# Editing a nanobody against a DUF1330 domain-containing protein

The target is a DUF1330 domain-containing protein from Actinomycetota: MATLVVLSTPRVGEEEALQTYVQQVMPLLVGAGGTVVKRVGITDVVAGSPGPGFVFVMDFEKVTTIQDVFRSPAYAALIPVRDRGFERMEILITEDLPSTGG

The starting nanobody, numbered sequentially along its chain, is: QVQLVESGGGLVQAGGSLRLSCAASGAVFSISRFTWFRQAPGKEREFVAAVNWKSGTTTYLPSVKGRFTISRDNAKNTVYLQMSSLKPEDTAVYYCGGFEFSRGDPWDFDVYWGQGTQVTVSS

Folding the sequences together gives this model.
């Protein structure tokens, strides 16, 4: 089980590019078998510097599944509109940590 | 709520052409983006092409650009994938997906899937 975590800060005034990126990247992620776990807005930052915006969480079968999407030519074609629509984007590929006991 | 049915798959020789159809029924006008995906045996599903319902804007997987054309017929609530210059590596089950995106929340969406149609390209 692998988890995609995205922290994003929209760029003010670029709402069309933002919507274009999201509407084009979601089919790639869903098409690869991703399932949305959570969508949340950041209200407060207690510590650290993630920036204002959103946290988006998606589960996949394997880490390599997520890696293949972001290394794909289809995703590479979206990078210009991503960078236009978002001031910051952190894209994290994670896997389950081993259970230490219940 | 929305049902999608693919058709038009079959067996074709390399270099040949096929036209896939994705017929939509139900609350079809809630769908903002139609997408074709494909999945070959033992491989992960991959994006092929998409069309935005209102603007008509299209996007293609680079390896199919120039060979495949996605289009729509608003009167029939049908999306097409015209495939030409087919290669054996295009062999897959092709799926139609309909995406309903929220205008108020950029990350909010629903997706509807068809059952798939088999395309086999022989060498």
């Amino acid at each position: 089980m692998a988890t995609l975590v995205v922290l994003s800060t929209p760029r003010v005034g670029e709402e069309e590019a933002l919507q274009t990126y999201v509407q084009q990247v979601m089919p790639l992620l869903v098409g690869a078998g991703g399932t949305v776990v959570k969508r949340v807005g950041i209200t407060d930052v207690v510590a650290g510097s993630p920036g204002p915006g959103f946290v988006f969480v998606m589960d996949f079968e394997k880490v390599t599944t997520i890696q293949d999407v972001f290394r794909s030519p289809a995703y590479a074609a979206l990078i210009p509109v991503r960078d236009r629509g978002f001031e910051r984007m952190e894209i994290l590929i994670t896997e389950d940590l081993p259970s230490t006991g219940g | 709520q929305v049902q999608l049915v693919e058709s038009g798959g079959g067996l074709v020789q390399a270099g040949g052409s096929l036209r896939l159809s994705c017929a939509a029924s139900g609350a079809v006008f809630s769908i903002s983006r139609f997408t074709w995906f494909r999945q070959a045996p033992g491989k992960e599903r991959e994006f092929v092409a998409a069309v935005n319902w209102k603007s008509g804007t299209t996007t293609y997987l680079p390896s199919v650009k120039g060979r495949f054309t996605i289009s729509r017929d608003n009167a029939k609530n049908t999306v097409y994938l015209q495939m030409s210059s087919l290669k054996p590596e295009d062999t897959a089950v092709y799926y139609c997906g309909g995406f309903e995106f929220s205008r108020g929340d950029p990350w909010d969406f629903d997706v509807y899937w068809g059952q798939g149609t088999q395309v086999t390209v022989s060498s």

All structures and changes in binding described here are computed predictions, not measurements.

1. The first candidate changes arginine 33 to tryptophan and threonine 35 to serine in the nanobody's CDR1. Predicted affinity decreases. Neither this candidate nor the starting design can be placed reliably on the target, so contacts cannot explain the difference. The starting design remains the incumbent.

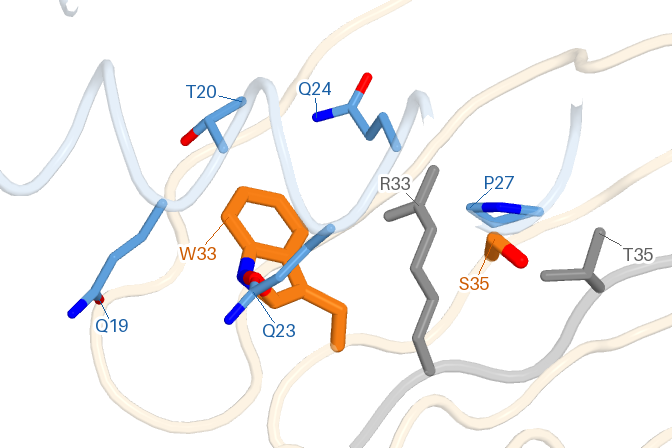
Arginine 33 to tryptophan and threonine 35 to serine, with old side chains in gray, new ones in orange, and target residues including Gln23, Gln24 and Pro27 in blue. Each close-up shows one of several predicted models, with close polar atoms joined by dashes; a bond that most other predictions lack is treated as absent in the text.

2. Changing arginine 33 to threonine in CDR1 is predicted to improve binding greatly. The nanobody now adopts a defined position, with Thr33 against Pro27 in a target helix. A short, neutral side chain probably lets CDR1 approach this helix more easily than long, charged arginine does. This candidate becomes the incumbent.

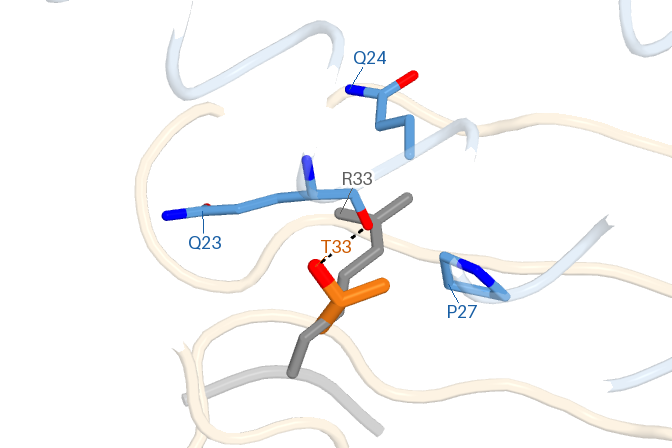
Arginine 33 to threonine, with target Gln23, Gln24 and Pro27.

3. In CDR3, phenylalanine 101 goes to proline and aspartate 108 to glutamate. The modelled interaction gets much weaker. In the incumbent, Phe101 lies against target Val22, Gln23 and Met26, while Asp108 forms a salt bridge with target Arg39; the candidate has no dependable placement. Proline removes an aromatic surface and constrains the backbone, making it the likelier cause, though the edits are not separated here.

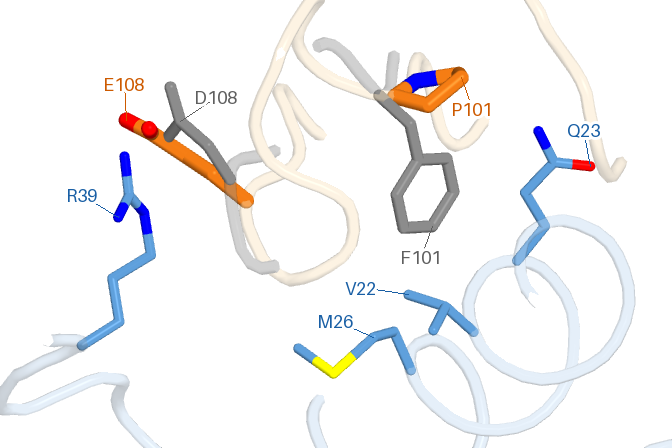
Phenylalanine 101 to proline and aspartate 108 to glutamate, with target Val22, Gln23, Met26 and Arg39.

4. With threonine 33 changed to tryptophan in CDR1, predicted affinity decreases sharply. Thr33 had rested on target Pro27, and now the whole binding arrangement is uncertain. The space beside the helix seems poorly suited to a large, rigid ring system, and Thr33 stays.

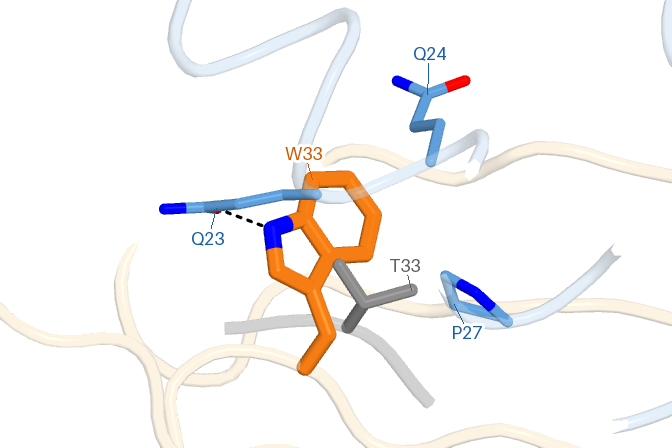
Threonine 33 to tryptophan, with target Gln23, Gln24 and Pro27.

5. This candidate changes phenylalanine 101 to tryptophan in CDR3, and it underperforms in silico. Trp101 meets the same target residues as Phe101: Val22, Gln23 and Met26. The contacts alone do not explain the loss, although the larger ring may fit that surface less neatly. Phe101 is retained.

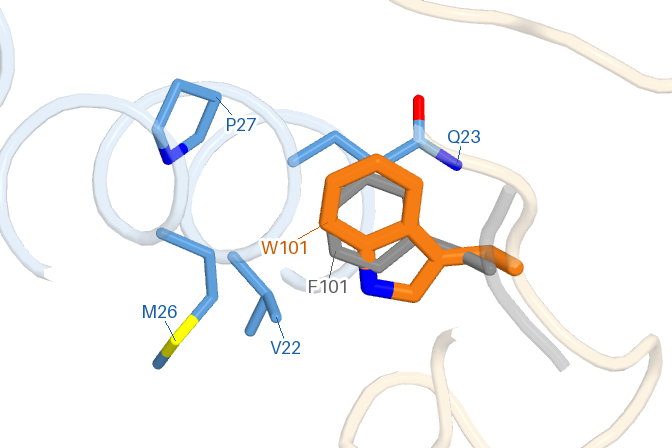
Phenylalanine 101 to tryptophan, with target Val22, Gln23, Met26 and Pro27.

6. Asparagine 52 to serine in CDR2, together with tryptophan 107 to glycine in CDR3, is predicted to impair binding severely. The incumbent's Asn52 hydrogen-bonds to target Gln23, and its Trp107 sits among target Val22, Met26, Phe54, Phe56, Phe86 and Met89. The candidate no longer docks convincingly. Glycine would leave that hydrophobic pocket empty, which plausibly matters most, but the serine may contribute too.

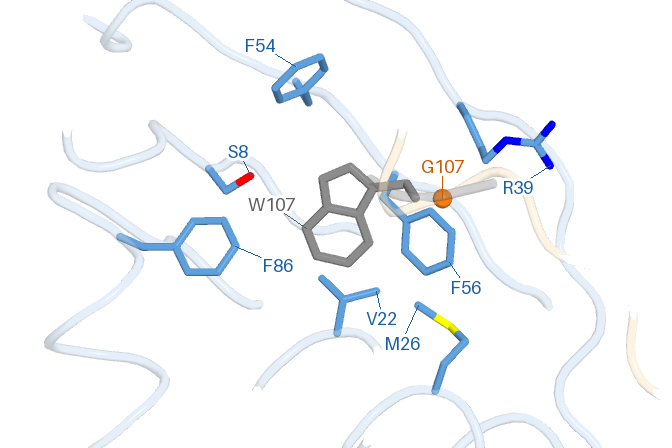
Tryptophan 107 to glycine, with target residues including Val22, Met26, Phe54, Phe56 and Phe86.

7. Threonine 33 changes to isoleucine in CDR1, and phenylalanine 99 to serine in CDR3. Predicted affinity decreases steeply. Before the edits, Thr33 touches target Pro27 and Phe99 covers target Pro27 and Val30; afterwards, the nanobody's position is unresolved. Either the lost aromatic cover or the replacement of threonine's hydroxyl with a larger nonpolar group could be responsible.

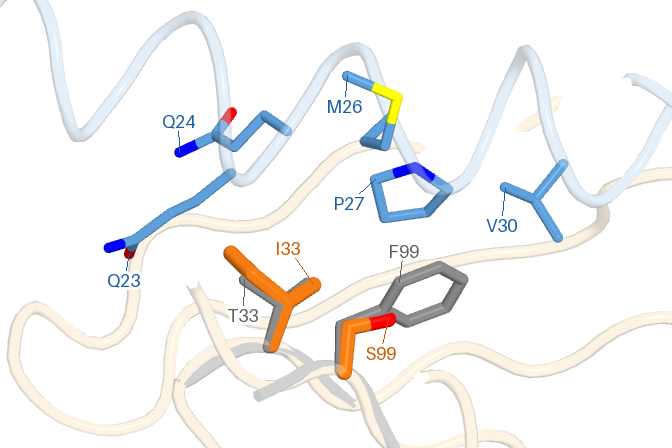
Threonine 33 to isoleucine and phenylalanine 99 to serine, laid onto the incumbent's pose, with target residues including Met26, Pro27 and Val30.

8. Asparagine 52 changes to leucine in CDR2, and glycine 104 to tyrosine in CDR3. The modelled interaction gets stronger. Position 52 trades its hydrogen bond with target Gln23 for packing against target Gln24, and the nanobody's framework residue Phe47 gains contact with target Pro27. Leucine may suit the nonpolar stem of the glutamine side chain. Position 104 makes no lasting contact before or after, though tyrosine could influence loop shape. Both edits carry forward.

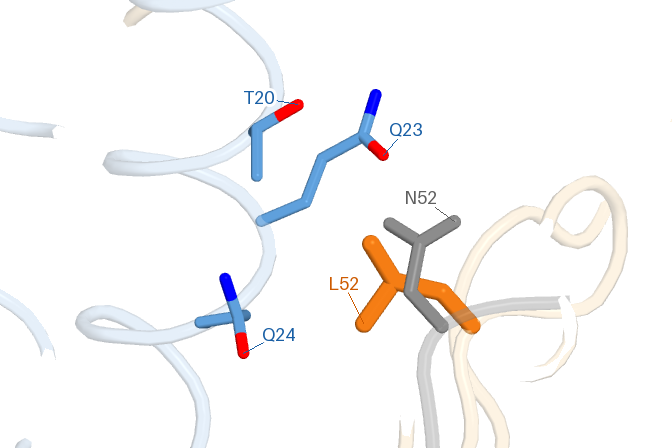
Asparagine 52 to leucine, with target Thr20, Gln23 and Gln24.

9. A candidate combining threonine 33 to arginine in CDR1 with aspartate 110 to lysine in CDR3 underperforms heavily in silico. In the current incumbent, Thr33 hydrogen-bonds to the backbone of target Gln23. Arg33 keeps that bond and also leans on target Gln23 and Gln24, but nanobody Thr35 loses target Pro27 and nanobody Leu52 loses target Gln24. Position 110 has no consistent partner in either form, so arginine crowding out its neighbours is a reasonable inference.

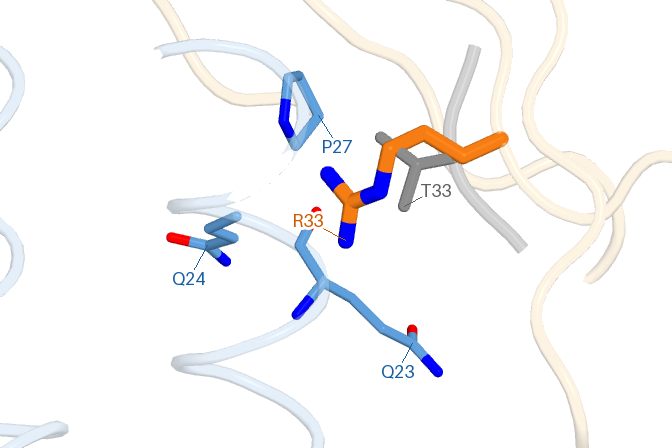
Threonine 33 to arginine, with target Gln23, Gln24 and Pro27.

10. When aspartate 108 goes to glutamate and aspartate 110 to lysine, both in CDR3, predicted affinity increases. Glu108 preserves the packing and salt bridge with target Arg39, and position 110 still does not engage the target. These unchanged contacts leave the gain unexplained. Glutamate's extra reach might ease the salt bridge geometry, or lysine might reduce repulsion within an acidic loop. The incumbent takes both edits.

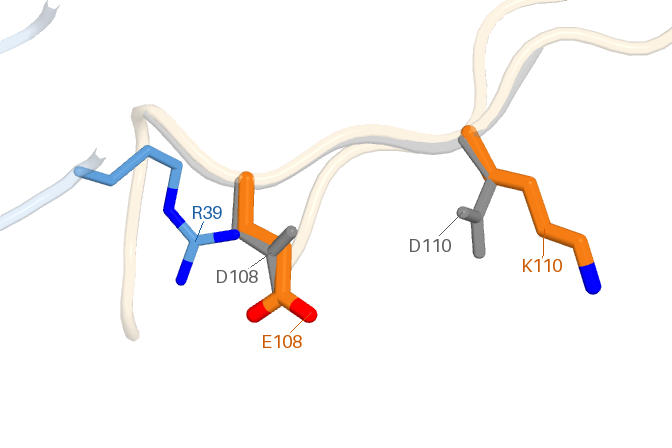
Aspartate 108 to glutamate and aspartate 110 to lysine, with target Arg39.

11. Phenylalanine 29 to serine in CDR1, paired with valine 111 to leucine in CDR3, is predicted to improve binding. Position 29 has no regular target partner either way, and Leu111, unlike valine, just grazes target Val30. Elsewhere, nanobody Phe37 reaches target Val30 and Trp107 reaches target Val6, while nanobody Ser32 and Trp113 release target Gln23 and Val30, respectively. This suggests a subtle resettling of the interface that cannot be assigned to either edit. Both are kept.

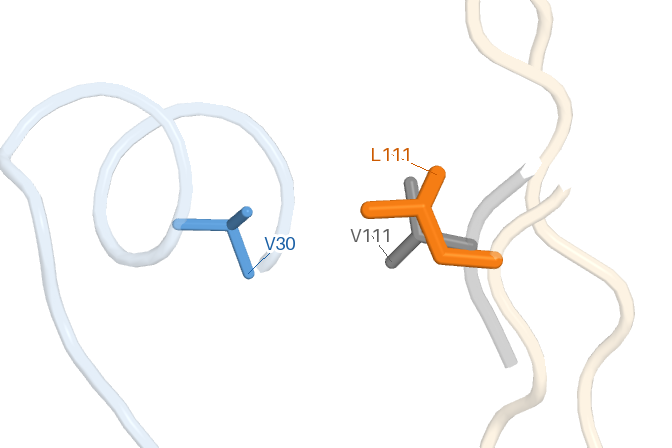
Valine 111 to leucine, with target Val30.

12. Within CDR3, phenylalanine 99 changes to tryptophan and aspartate 105 to glutamate. The modelled interaction gets far weaker. Trp99 retains phenylalanine's contacts with target Met26, Pro27 and Val30, but Glu105 only brushes target Arg39, where Asp105 formed a salt bridge. Nanobody Thr33 loses its hydrogen bond to the target backbone, although Trp107 gains one to target Ser8. Keeping a charge evidently does not guarantee a salt bridge, and the larger ring may also shift the fit.

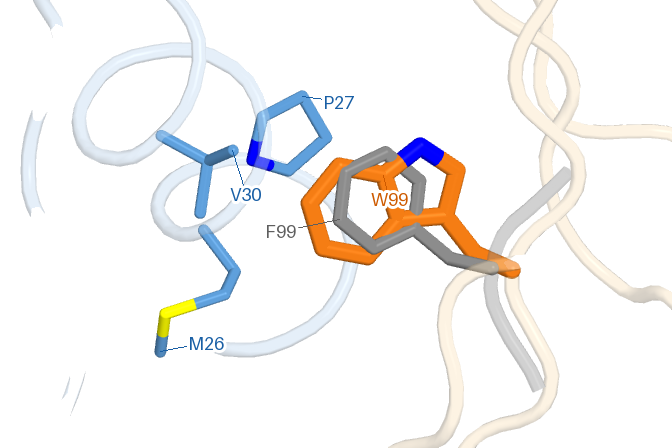
Phenylalanine 99 to tryptophan, with target Met26, Pro27 and Val30.

13. Next come threonine 35 to serine in CDR1 and phenylalanine 101 to alanine in CDR3. Predicted affinity decreases greatly. Thr35 had contacted target Pro27, and Phe101 had covered target Val22, Gln23 and Met26; no trustworthy arrangement remains. Both edits strip nonpolar surface from residues facing the same helix, with the missing phenyl ring probably the greater loss.

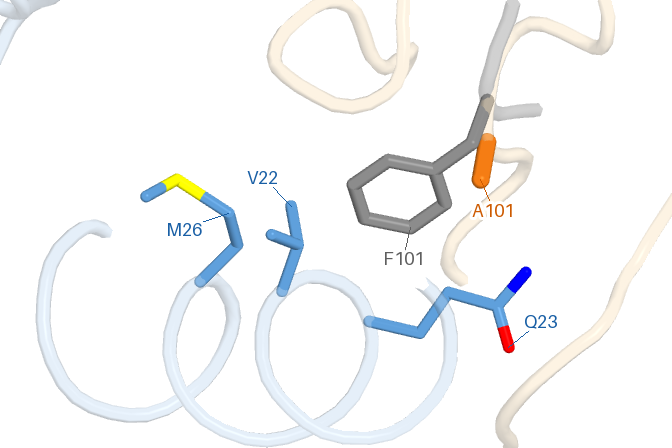
Phenylalanine 101 to alanine, with target Val22, Gln23 and Met26.

14. Editing aspartate 105 to tryptophan and tryptophan 107 to methionine in CDR3 is predicted to impair binding substantially. Met107 keeps target Val22, Met26 and Phe56 but loses target Val6, Phe54, Phe86 and Met89, suggesting that a slender hydrophobic chain cannot fill this pocket. Trp105 finds no stable partner, and the salt bridges from positions 105 and 108 to target Arg39 disappear. Packing and charge pairing thus suffer together.

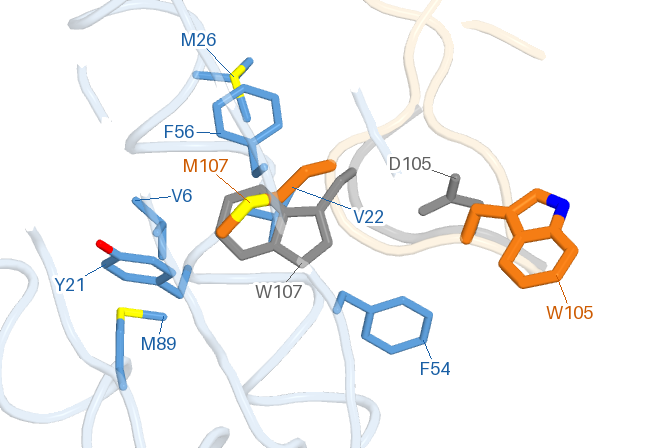
Tryptophan 107 to methionine and aspartate 105 to tryptophan, with target residues including Val6, Val22, Met26, Phe54, Phe56 and Met89.

15. With leucine 52 changed to serine in CDR2 and glutamate 108 to aspartate in CDR3, the candidate underperforms in silico. Ser52 gives up leucine's contacts with target Gln23 and Gln24, and nanobody Thr33 loses its hydrogen bond, while Asp108 still pairs with target Arg39. New hydrogen bonds, from framework Glu44 to target Thr65 and between the backbones of framework Glu46 and target Gly31, apparently do not compensate. Lost packing at position 52 is a plausible cause, though the shorter acid may also matter.

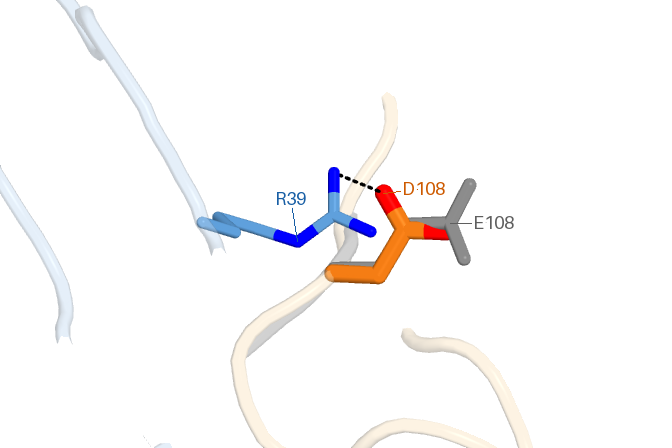
Glutamate 108 to aspartate, with target Arg39.

16. Leucine 52 goes to phenylalanine in CDR2, and aspartate 105 to asparagine in CDR3. The modelled interaction gets weaker. Phe52 maintains contact with target Gln23 and Gln24. Neutral Asn105 loses the salt bridge to target Arg39 and merely skims target Phe54, and nanobody Glu108 loses its bridge as well. Nanobody Glu44 now touches target Glu61 and Trp107 hydrogen-bonds to target Ser8, but the broken charge pairing probably outweighs these additions.

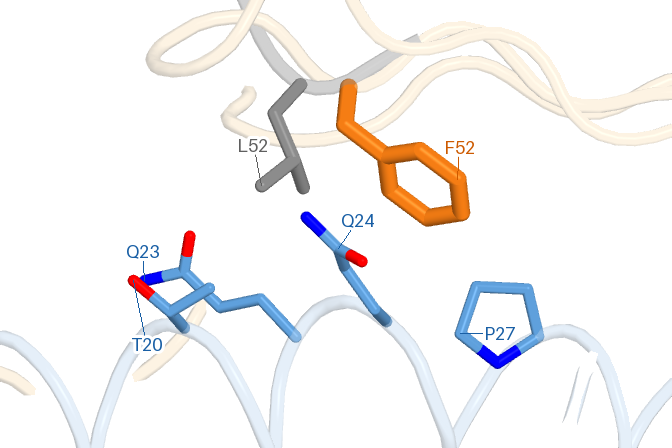
Leucine 52 to phenylalanine, with target Thr20, Gln23, Gln24 and Pro27.

17. This candidate changes phenylalanine 101 to isoleucine and tryptophan 107 to tyrosine, both in CDR3. Predicted affinity decreases sharply. In the incumbent, Phe101 lies along the target helix and Trp107 fills the adjoining hydrophobic pocket, whereas the candidate cannot be positioned with any certainty. Both replacements are smaller and differently shaped, and tyrosine brings a polar hydroxyl, so either could spoil the fit. Neither is kept.

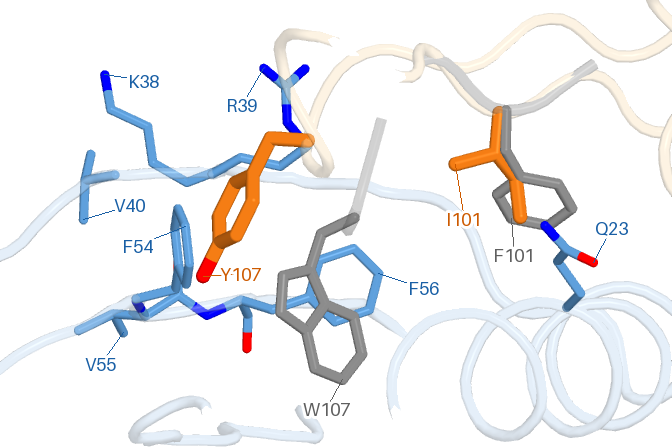
Tryptophan 107 to tyrosine and phenylalanine 101 to isoleucine, laid onto the incumbent's pose, with target residues including Gln23, Arg39, Phe54 and Phe56.

The best design overall is candidate 11, which far outperforms the starting nanobody in silico and has a confidently predicted interface. It carries phenylalanine 29 to serine, arginine 33 to threonine, asparagine 52 to leucine, glycine 104 to tyrosine, aspartate 108 to glutamate, aspartate 110 to lysine and valine 111 to leucine.

Its sequence is: QVQLVESGGGLVQAGGSLRLSCAASGAVSSISTFTWFRQAPGKEREFVAAVLWKSGTTTYLPSVKGRFTISRDNAKNTVYLQMSSLKPEDTAVYYCGGFEFSRYDPWEFKLYWGQGTQVTVSS

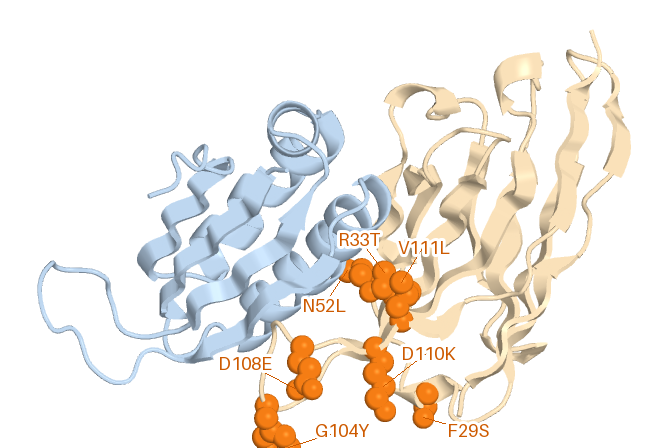
The final complex, with the target in pale blue, the nanobody in pale orange and side chains that differ from the start as orange spheres.

For this target, the predictions favor a binder built around an aromatic CDR3. Nanobody Trp107 occupies the pocket formed by target Val6, Val22, Met26, Phe54, Phe56, Phe86 and Met89, with nanobody Pro106 alongside on target Leu18 and Phe54. The binder's Phe99, Phe101 and Phe109 cover the target helix from Val22 to Val30, and framework Phe37 and Phe47 add further packing.

Beside that helix, the predictions favor compact threonine at binder position 33, the only gain traced to a single edit, with Thr35 against target Pro27 and Leu52 against target Gln23 and Gln24. They also favor acidic side chains facing target Arg39, best supplied here by Asp105 and Glu108.

The predictions argue against arginine or tryptophan at binder position 33 and against replacing Phe101, even with a larger aromatic. On the less direct evidence of paired edits, they also disfavor replacing Phe99, Asp105 or Trp107, or trimming position 35 or 52 to serine.